# Substitutions in a nanobody directed at FliS

The target was the flagellar secretion chaperone FliS from Bacillota.

Target sequence: MSMNANAYKQTYNNAQVMTAPPGELTLMLYNGAIKFLKLAINAMKAKQIEETNKNIQRAQDVISELMCTLNMDVEISKNLMALYDFMNRHLLQANIKKDPALVTEVLDLVEDLRNTWVEVIKVNRSQSAQVANGLA

Starting nanobody, numbered sequentially along the chain: EVQLVESGGGLVKPGGSLRLSCAASGFTFSEYIMFWFRQAPGKEREFVSAISKKDSIGYADSVKGRFTISRDNAKNSLYLQMNSLRAEDTAVYYCVTLLVDRLEPGFYWGQGTLVTVSS

Backbone model:
């Protein structure tokens, strides 16, 4: 079992989660992808082909941005890369078929990832507030 | 404590089928994305499949159409039905989840179950 020592011995170096990519930036990217996926689903249901293409491509661009920010020397990044790569290929098929169910499958996966990052932000904020209080 | 225990691996001939199971404990199983990963001898770990908490599913291209992931939230169990097995499917298969433990996100891995596809 690995020990989580950063809560106990350090304070400012925990900013590693906050820098590249920072937890809040990653959350903003997930929220952006979710927005465009929802818009694409609505456009597909309204049979708006140009709006569908636009929003699928925008979602894929956000997912590609997430891929470009990964540090491949970190174990979690290797696993995330595989999942993001799947998502972009799945969205290509969804766009070809104009099938909102295929977009929903990606949306649900992204929402689960986003929820994990929300928890990271909460933990880091509690730790940062605790450090700021102790340094006063 | 998070525990993931895989079972169901074994030796099978090409074209055969196996069903893997994963018993999960130590977290609220129904609230988290679940994965299967695999690692073939001498290779890096490879994504196989994912299932969201809403049962939305992803598959790696190499297994799509042959493998089926599922979950049973009442039994805290994850499954992988593997059909039309090929020699290149030979690997240790791992049940995996992503959750926050204390301060950071992490992938939590089971011990793995060996699948050998051989003539």
């Amino acid at each position: 079992m690995s020990m989580n020592a950063n809560a106990y011995k350090q304070t400012y170096n925990n900013a590693q989660v906050m820098t590249a990519p920072p937890g809040e930036l990653t959350l903003m990217l997930y929220n952006g992808a979710i927005k465009f996926l929802k818009l694409a689903i609505n456009a597909m249901k309204a049979k708006q082909i140009e709006e569908t293409n636009k929003n699928i491509q925008r979602a894929q661009d956000v997912i590609s941005e997430l891929m470009c920010t990964l540090n491949m020397d970190v174990e979690i990044s290797k696993n995330l890369m595989a999942l993001y790569d799947f998502m972009n290929r799945h969205l290509l098929q969804a766009n070809i078929k104009k099938d909102p169910a295929l977009v929903t499958e990606v949306l649900d996966l992204v929402e689960d990832l986003r929820n994990t990052w929300v928890e990271v932000i909460k933990v880091n904020r509690s730790q940062s507030a605790q450090v700021a209080n102790g340094l006063a | 404590e998070v525990q993931l225990v895989e079972s169901g691996g074994g030796l099978v001939k090409p074209g055969g089928s196996l069903r893997l199971s994963c018993a999960a404990s130590g977290f609220t199983f129904s609230e988290y994305i679940m994965f299967w990963f695999r690692q073939a001898p001498g290779k890096e770990r490879e994504f196989v499949s994912a299932i969201s908490k809403k049962d939305s599913i992803g598959y790696a291209d190499s297994v799509k159409g042959r493998f089926t992931i599922s979950r049973d939230n009442a039994k805290n169990s994850l499954y992988l039905q593997m059909n039309s097995l090929r020699a290149e499917d030979t690997a240790v298969y791992y049940c995996v989840t992503l959750l926050v433990d204390r301060l950071e996100p992490g992938f939590y891995w089971g011990q793995g179950t060996l699948v050998t596809v051989s003539s």

All structures and binding effects described here were predicted rather than measured, and experiments might show otherwise.

## p.Leu103Gly

The first candidate replaced Leu103 in CDR3, which rested against target Val123 and Gln127, with glycine. Versus the starting design, it was predicted to bind far better. Gly103 only grazed target Val120, Val123 and Asn124, while binder Trp109 gained contact with target Asn79. A smaller, more flexible residue may have let the loop settle more comfortably. This candidate became the current lead.

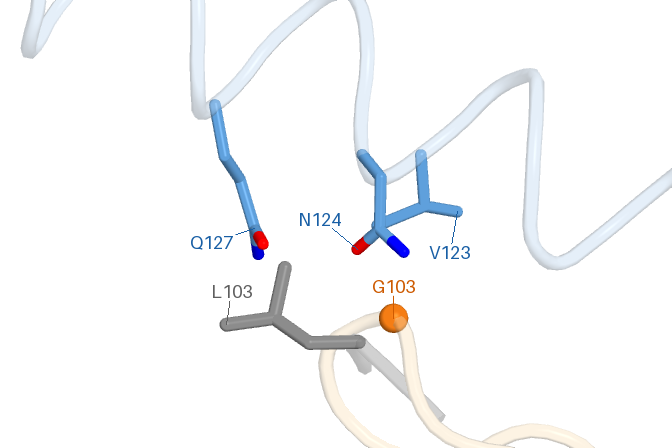
The p.Leu103Gly site near target Val123, Asn124 and Gln127, with the earlier binder overlaid on the new pose (old side chain gray, new residue orange, target blue). Dashes in these pictures mark polar contacts in a single prediction; the text follows the consensus of the predictions, so the two can differ.

## p.Leu98Phe and p.Arg102Ile

Two CDR3 residues changed together: Leu98, which contacted target Thr116, and Arg102, which brushed target Val123 and Gln127. With both substitutions, predicted affinity fell sharply from that of the current lead. No reliable binding arrangement emerged, so neither substitution could be singled out, and both were dropped.

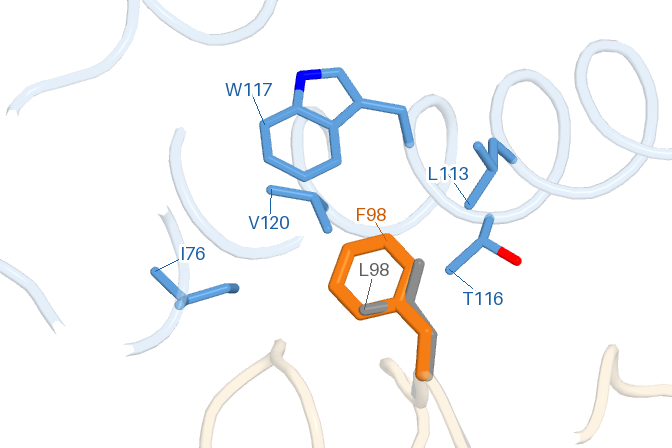
The p.Leu98Phe site among target Ile76, Leu113, Thr116, Trp117 and Val120.

## p.Ile51Glu

Ile51 in CDR2, which made no lasting contact with FliS, became glutamate. Modelled binding strength seemed lower than for the current lead. Glu51 also stayed clear of the target, so the contacts did not explain the loss. This position usually faces the nanobody core, where a charge could have unsettled the loop. Isoleucine was retained.

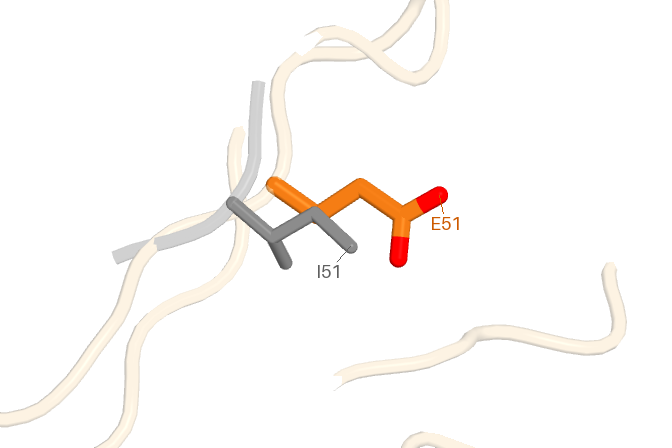
The p.Ile51Glu site, with no target residue near enough to show.

## p.Gly58Leu

Leucine replaced Gly58 in CDR2, which lay just within reach of target Phe86 and Leu109. The calculations suggested that this weakened binding relative to the current lead. Leu58 pressed against both residues and target Glu105, yet the added contact brought no net benefit, perhaps because there was too little room. Glycine was kept.

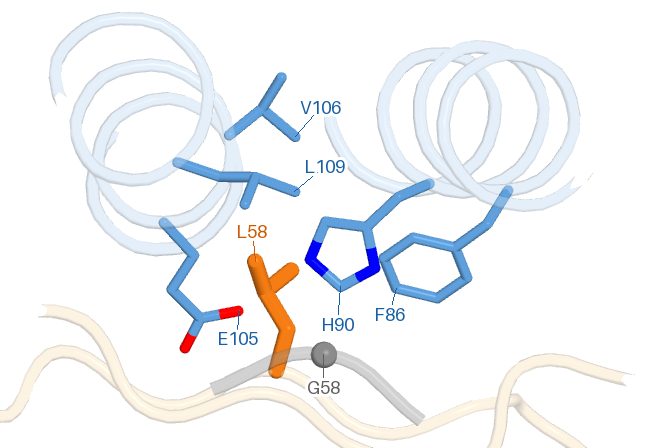
The p.Gly58Leu site beside target Phe86, His90, Glu105, Val106 and Leu109.

## p.Ile57Ala

The neighbouring Ile57, in marginal contact with target Glu105, was shortened to alanine. Predicted binding after this substitution was much stronger than for the current lead. Ala57 only skimmed target Phe86, Glu105 and Leu109, while binder Asp61 gained packing against target Arg89. These modest changes did not account for so large a gain, although removing bulk may have eased the fit of CDR2. The candidate became the current lead, carrying p.Leu103Gly and p.Ile57Ala.

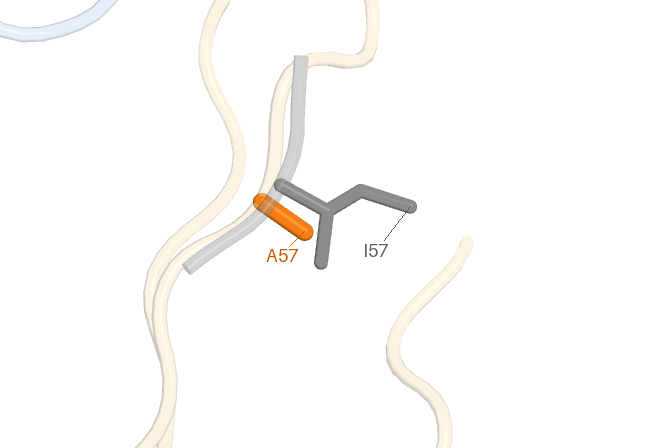
The p.Ile57Ala site, with no target residue within drawing distance.

## p.Lys54Gly and p.Arg102Gly

Lys54 in CDR2 lay against target Asp108 and formed a salt bridge with target Glu111, whereas binder Arg102 brushed target Val123 and Gln127. Both became glycine. Versus the current lead, the pair was predicted to bind far worse and was set aside. Gly54 had no steady hold on FliS, while Gly102 kept the same faint contacts. Loss of the charge pair was a plausible cause, though this candidate could not separate the substitutions.

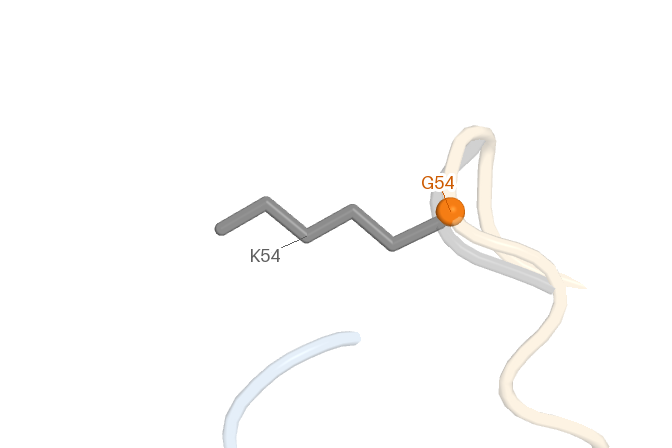
The p.Lys54Gly site, with the earlier binder overlaid on the new pose and no target residue close enough to draw.

## p.Lys53Thr

Threonine replaced Lys53 in CDR2, which met target Asp112 through packing and a backbone hydrogen bond. With this substitution, computed affinity stayed about where it was. Thr53 preserved both interactions and added a hydrogen bond to the same aspartate, but packing was lost between binder Ile33 and target Asp112 and between binder Asp61 and target Arg89. Gains and losses may have cancelled, and the current lead stood.

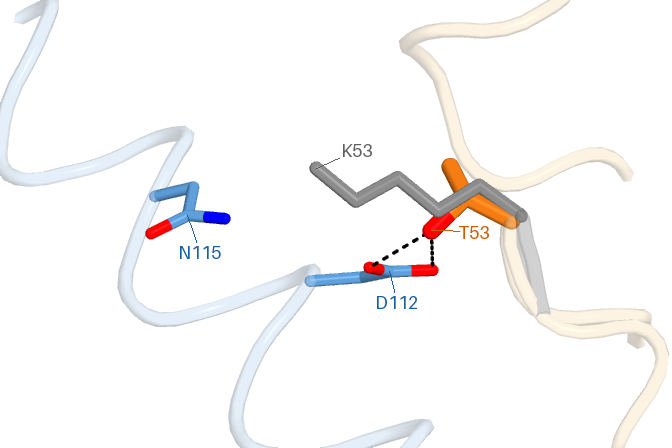
The p.Lys53Thr site beside target Asp112 and Asn115.

## p.Gly58Arg

Binder Gly58, lightly touching target Phe86 and Leu109, was changed to arginine. Predicted binding strength appeared far lower than for the current lead. Arg58 lay along target Glu105, Asp108 and Leu109 and formed a salt bridge with target Asp112. However, the nanobody shifted, and its Ser52 lost packing against target Asp108 and Leu109. Accommodating the long side chain probably cost more than the charge pair returned, and it was not kept.

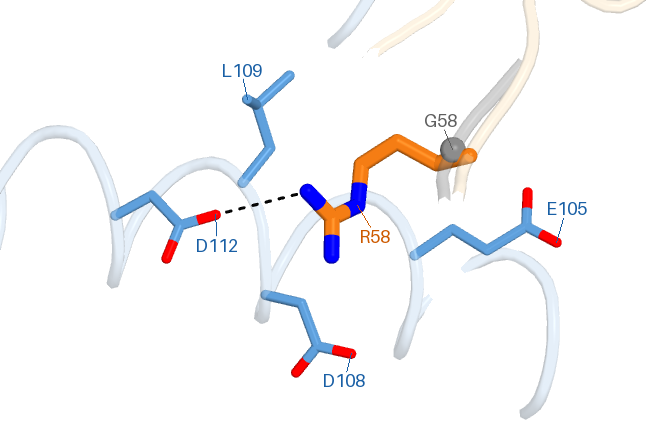
The p.Gly58Arg site near target Glu105, Asp108, Leu109 and Asp112, with the earlier binder overlaid on the new pose.

## p.Gly58Val

The same glycine, beside target Phe86 and Leu109, was next replaced by valine. The expectation from modelling was that this greatly weakened binding, leaving the current lead in place. Val58 contacted target Phe86 and Glu105, while binder Ser52 and Ser56 lost packing against target Leu109 and Glu105, respectively. Together with leucine and arginine, this implied that the position needed glycine's small size or backbone freedom.

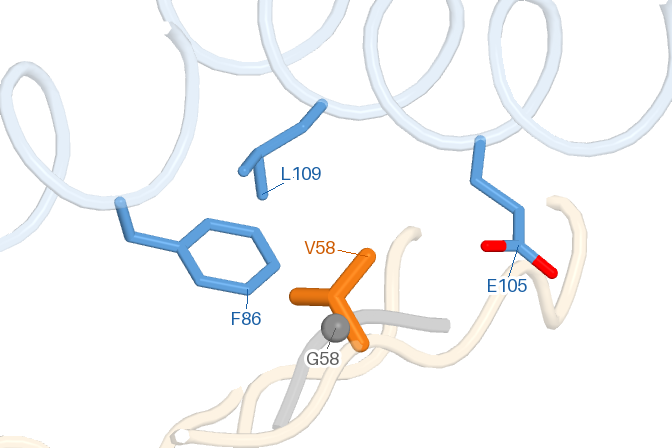
The p.Gly58Val site beside target Phe86, Glu105 and Leu109.

## p.Phe107Ile

Phe107 in CDR3, whose ring sat against target Ile76, Asn79 and Leu80, became isoleucine. Computed binding afterwards was much weaker than for the current lead. Ile107 reached only target Ile76, the nanobody moved, and its Val100 and Pro105 lost some of their packing. The shorter, branched side chain apparently could not span the patch that anchored CDR3. Phenylalanine was retained.

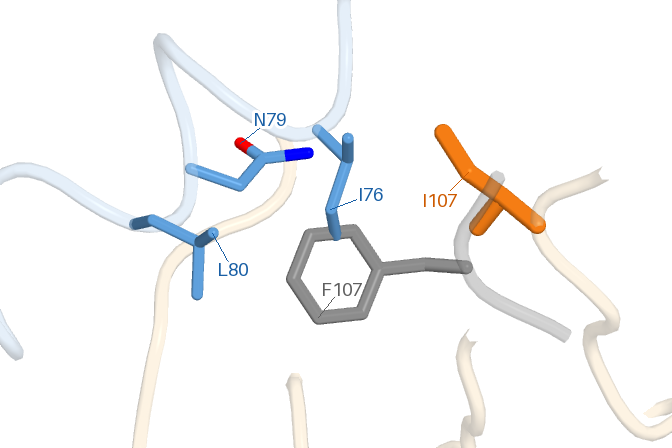
The p.Phe107Ile site beside target Ile76, Asn79 and Leu80.

## p.Leu98Met and p.Phe107Met

Methionine replaced both binder Leu98, which touched target Thr116, and binder Phe107, which covered target Ile76, Asn79 and Leu80. Versus the current lead, this candidate was predicted to bind about equally well and was not adopted. Met98 reached target Ile76, Leu113 and Thr116, while Met107 held target Ile76 and Asn79. Flexible hydrophobic chains may have suited both sites, or a gain at one may have offset a loss at the other.

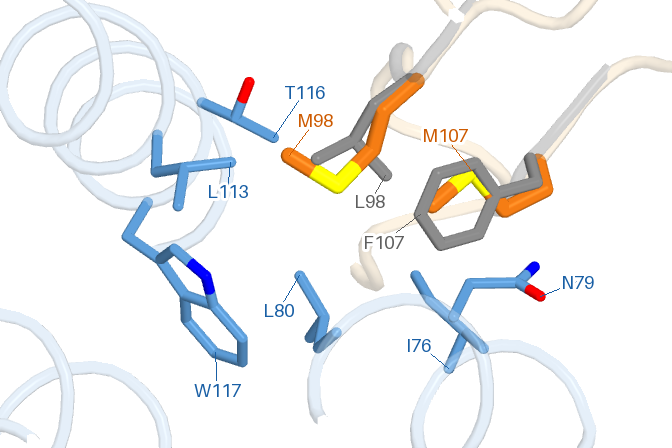
The p.Leu98Met and p.Phe107Met sites among target Ile76, Asn79, Leu80, Leu113, Thr116 and Trp117.

## p.Ile33His

Ile33 in CDR1, which abutted target Asp112, became histidine. With this substitution, modelled affinity dropped far below that of the current lead, which was kept. The complex could not be placed with confidence, so no contacts were available to explain the result. The rigid, polar ring may have fitted poorly.

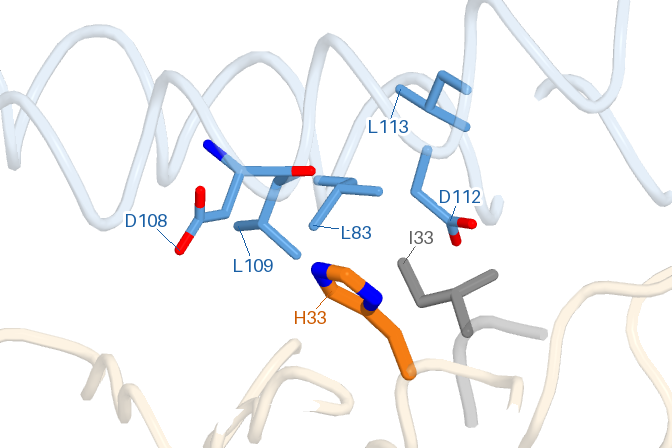
The p.Ile33His site near target Leu83, Asp108, Leu109, Asp112 and Leu113.

## p.Ser56Tyr

Tyrosine replaced Ser56 in CDR2, which nestled against target Glu105 and Asp108 and hydrogen-bonded to the latter. Predicted binding strength seemed far lower than for the current lead. No dependable structure of the complex was obtained, but a bulky ring probably could not reproduce serine's close approach. Serine stayed.

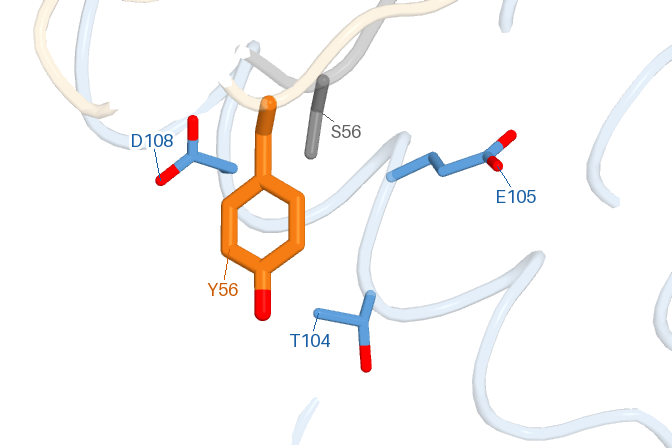
The p.Ser56Tyr site beside target Thr104, Glu105 and Asp108.

## p.Ser52Asn and p.Leu98Tyr

This candidate altered Ser52 in CDR2, which contacted target Asp108 and Leu109, and Leu98 in CDR3, which contacted target Thr116. The calculations suggested that the pair weakened binding relative to the current lead. Asn52 hydrogen-bonded to target Asp112, and Tyr98 met target Leu113 and Thr116. The nanobody was displaced, however, and its Lys53 lost the backbone hydrogen bond to target Asp112. Either larger side chain could have been responsible, and neither was carried forward.

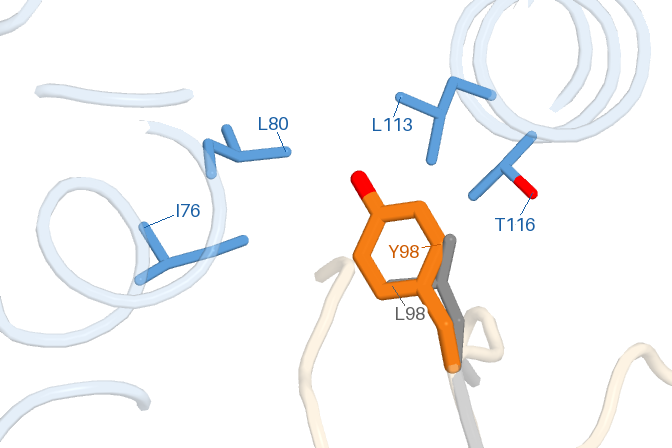
The p.Leu98Tyr site near target Ile76, Leu80, Leu113 and Thr116, with the earlier binder overlaid on the new pose.

## p.Ile33Ala and p.Lys53Thr

Binder Ile33 and Lys53, both in contact with target Asp112, became alanine and threonine. Predicted binding after these substitutions was stronger than for the current lead. Both new residues still touched the aspartate, and Thr53 again added a hydrogen bond. Binder Phe47, Ala50 and Phe107 gained packing against target Phe86, Leu109 and Leu83, respectively, although some framework contacts were lost. Since p.Lys53Thr alone had been roughly neutral, the gain likely depended on alanine, alone or with threonine, perhaps through a closer approach to the helices. Both joined the current lead.

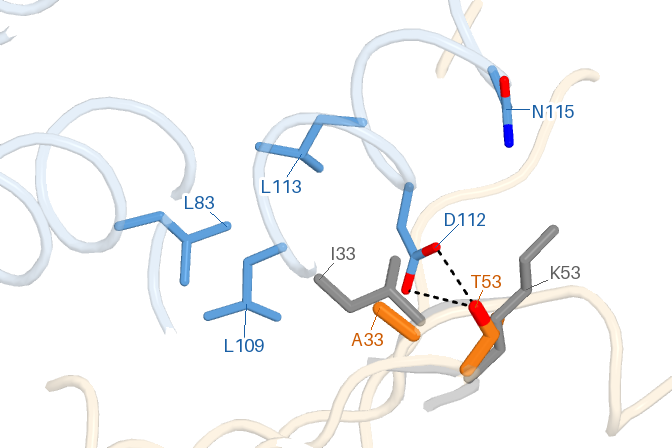
The p.Ile33Ala and p.Lys53Thr sites near target Leu83, Leu109, Asp112, Leu113 and Asn115.

## p.Arg102Gly

Binder Arg102, in glancing contact with target Val123 and Gln127, was changed to glycine on its own. Versus the current lead, the candidate was predicted to bind about as well and was not adopted. Gly102 merely brushed target Gln127. The arginine apparently contributed little, which pointed to p.Lys54Gly as the costly member of the earlier glycine pair, albeit in a different background.

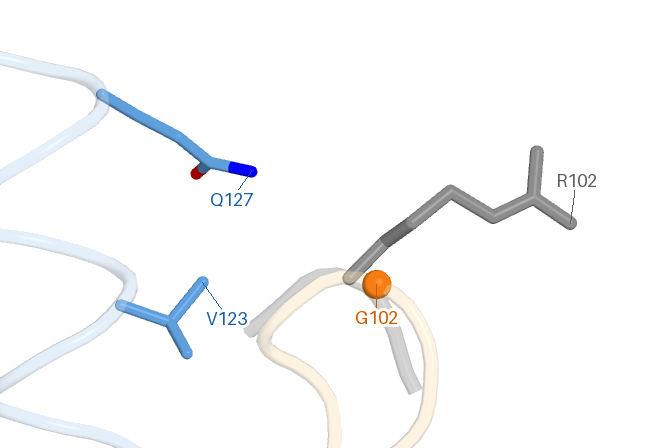
The p.Arg102Gly site beside target Val123 and Gln127.

## The combination of p.Ile33Ala, p.Lys53Thr, p.Ile57Ala and p.Leu103Gly

The best design of the series carried these four substitutions. Its interface was modelled with confidence, and it was predicted to bind far better than the starting nanobody.

Final sequence: EVQLVESGGGLVKPGGSLRLSCAASGFTFSEYAMFWFRQAPGKEREFVSAISTKDSAGYADSVKGRFTISRDNAKNSLYLQMNSLRAEDTAVYYCVTLLVDRGEPGFYWGQGTLVTVSS

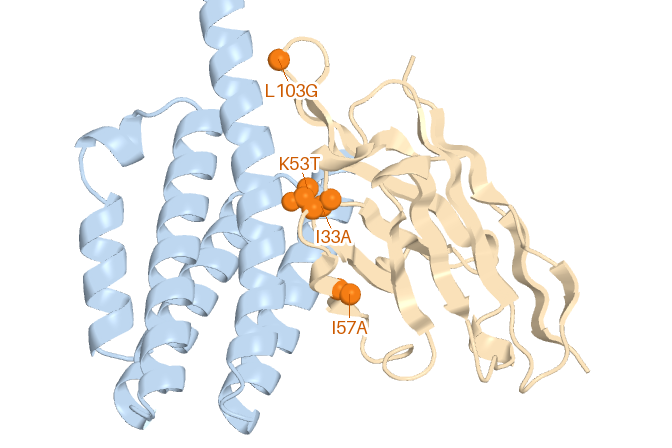
The whole final complex, with FliS in pale blue, the nanobody in pale orange and side chains that differ from the start as orange spheres.

The predictions favoured a binder that matched both the hydrophobic and the acidic surfaces of the FliS helices. Binder Phe35, Phe37 and Phe47 gathered around target Leu83, while binder Leu98, Val100, Pro105 and Phe107 covered target Ile76, Leu80, Thr116, Trp117 and Val120. Position 107 was served far better by phenylalanine than by isoleucine, and methionines at 98 and 107 were tolerated together. Nearby, binder Arg45 paired with target Glu75.

Along the acidic stretch from target Glu105 to Asp112, the models favoured small polar binder residues (Ser52, Thr53 and Ser56), with Lys54 supplying a positive charge opposite target Glu111. They also preferred little bulk at several binder sites: alanine at 33 and 57, and glycine at 58 and 103. They disfavoured glutamate at 51, rings at 33 and 56, and every side chain tried at 58. Aromatic residues at 98 were suspect too, although tested only in pairs. Overall, predicted binding gained more from trimming selected side chains than from enlarging others to add contacts.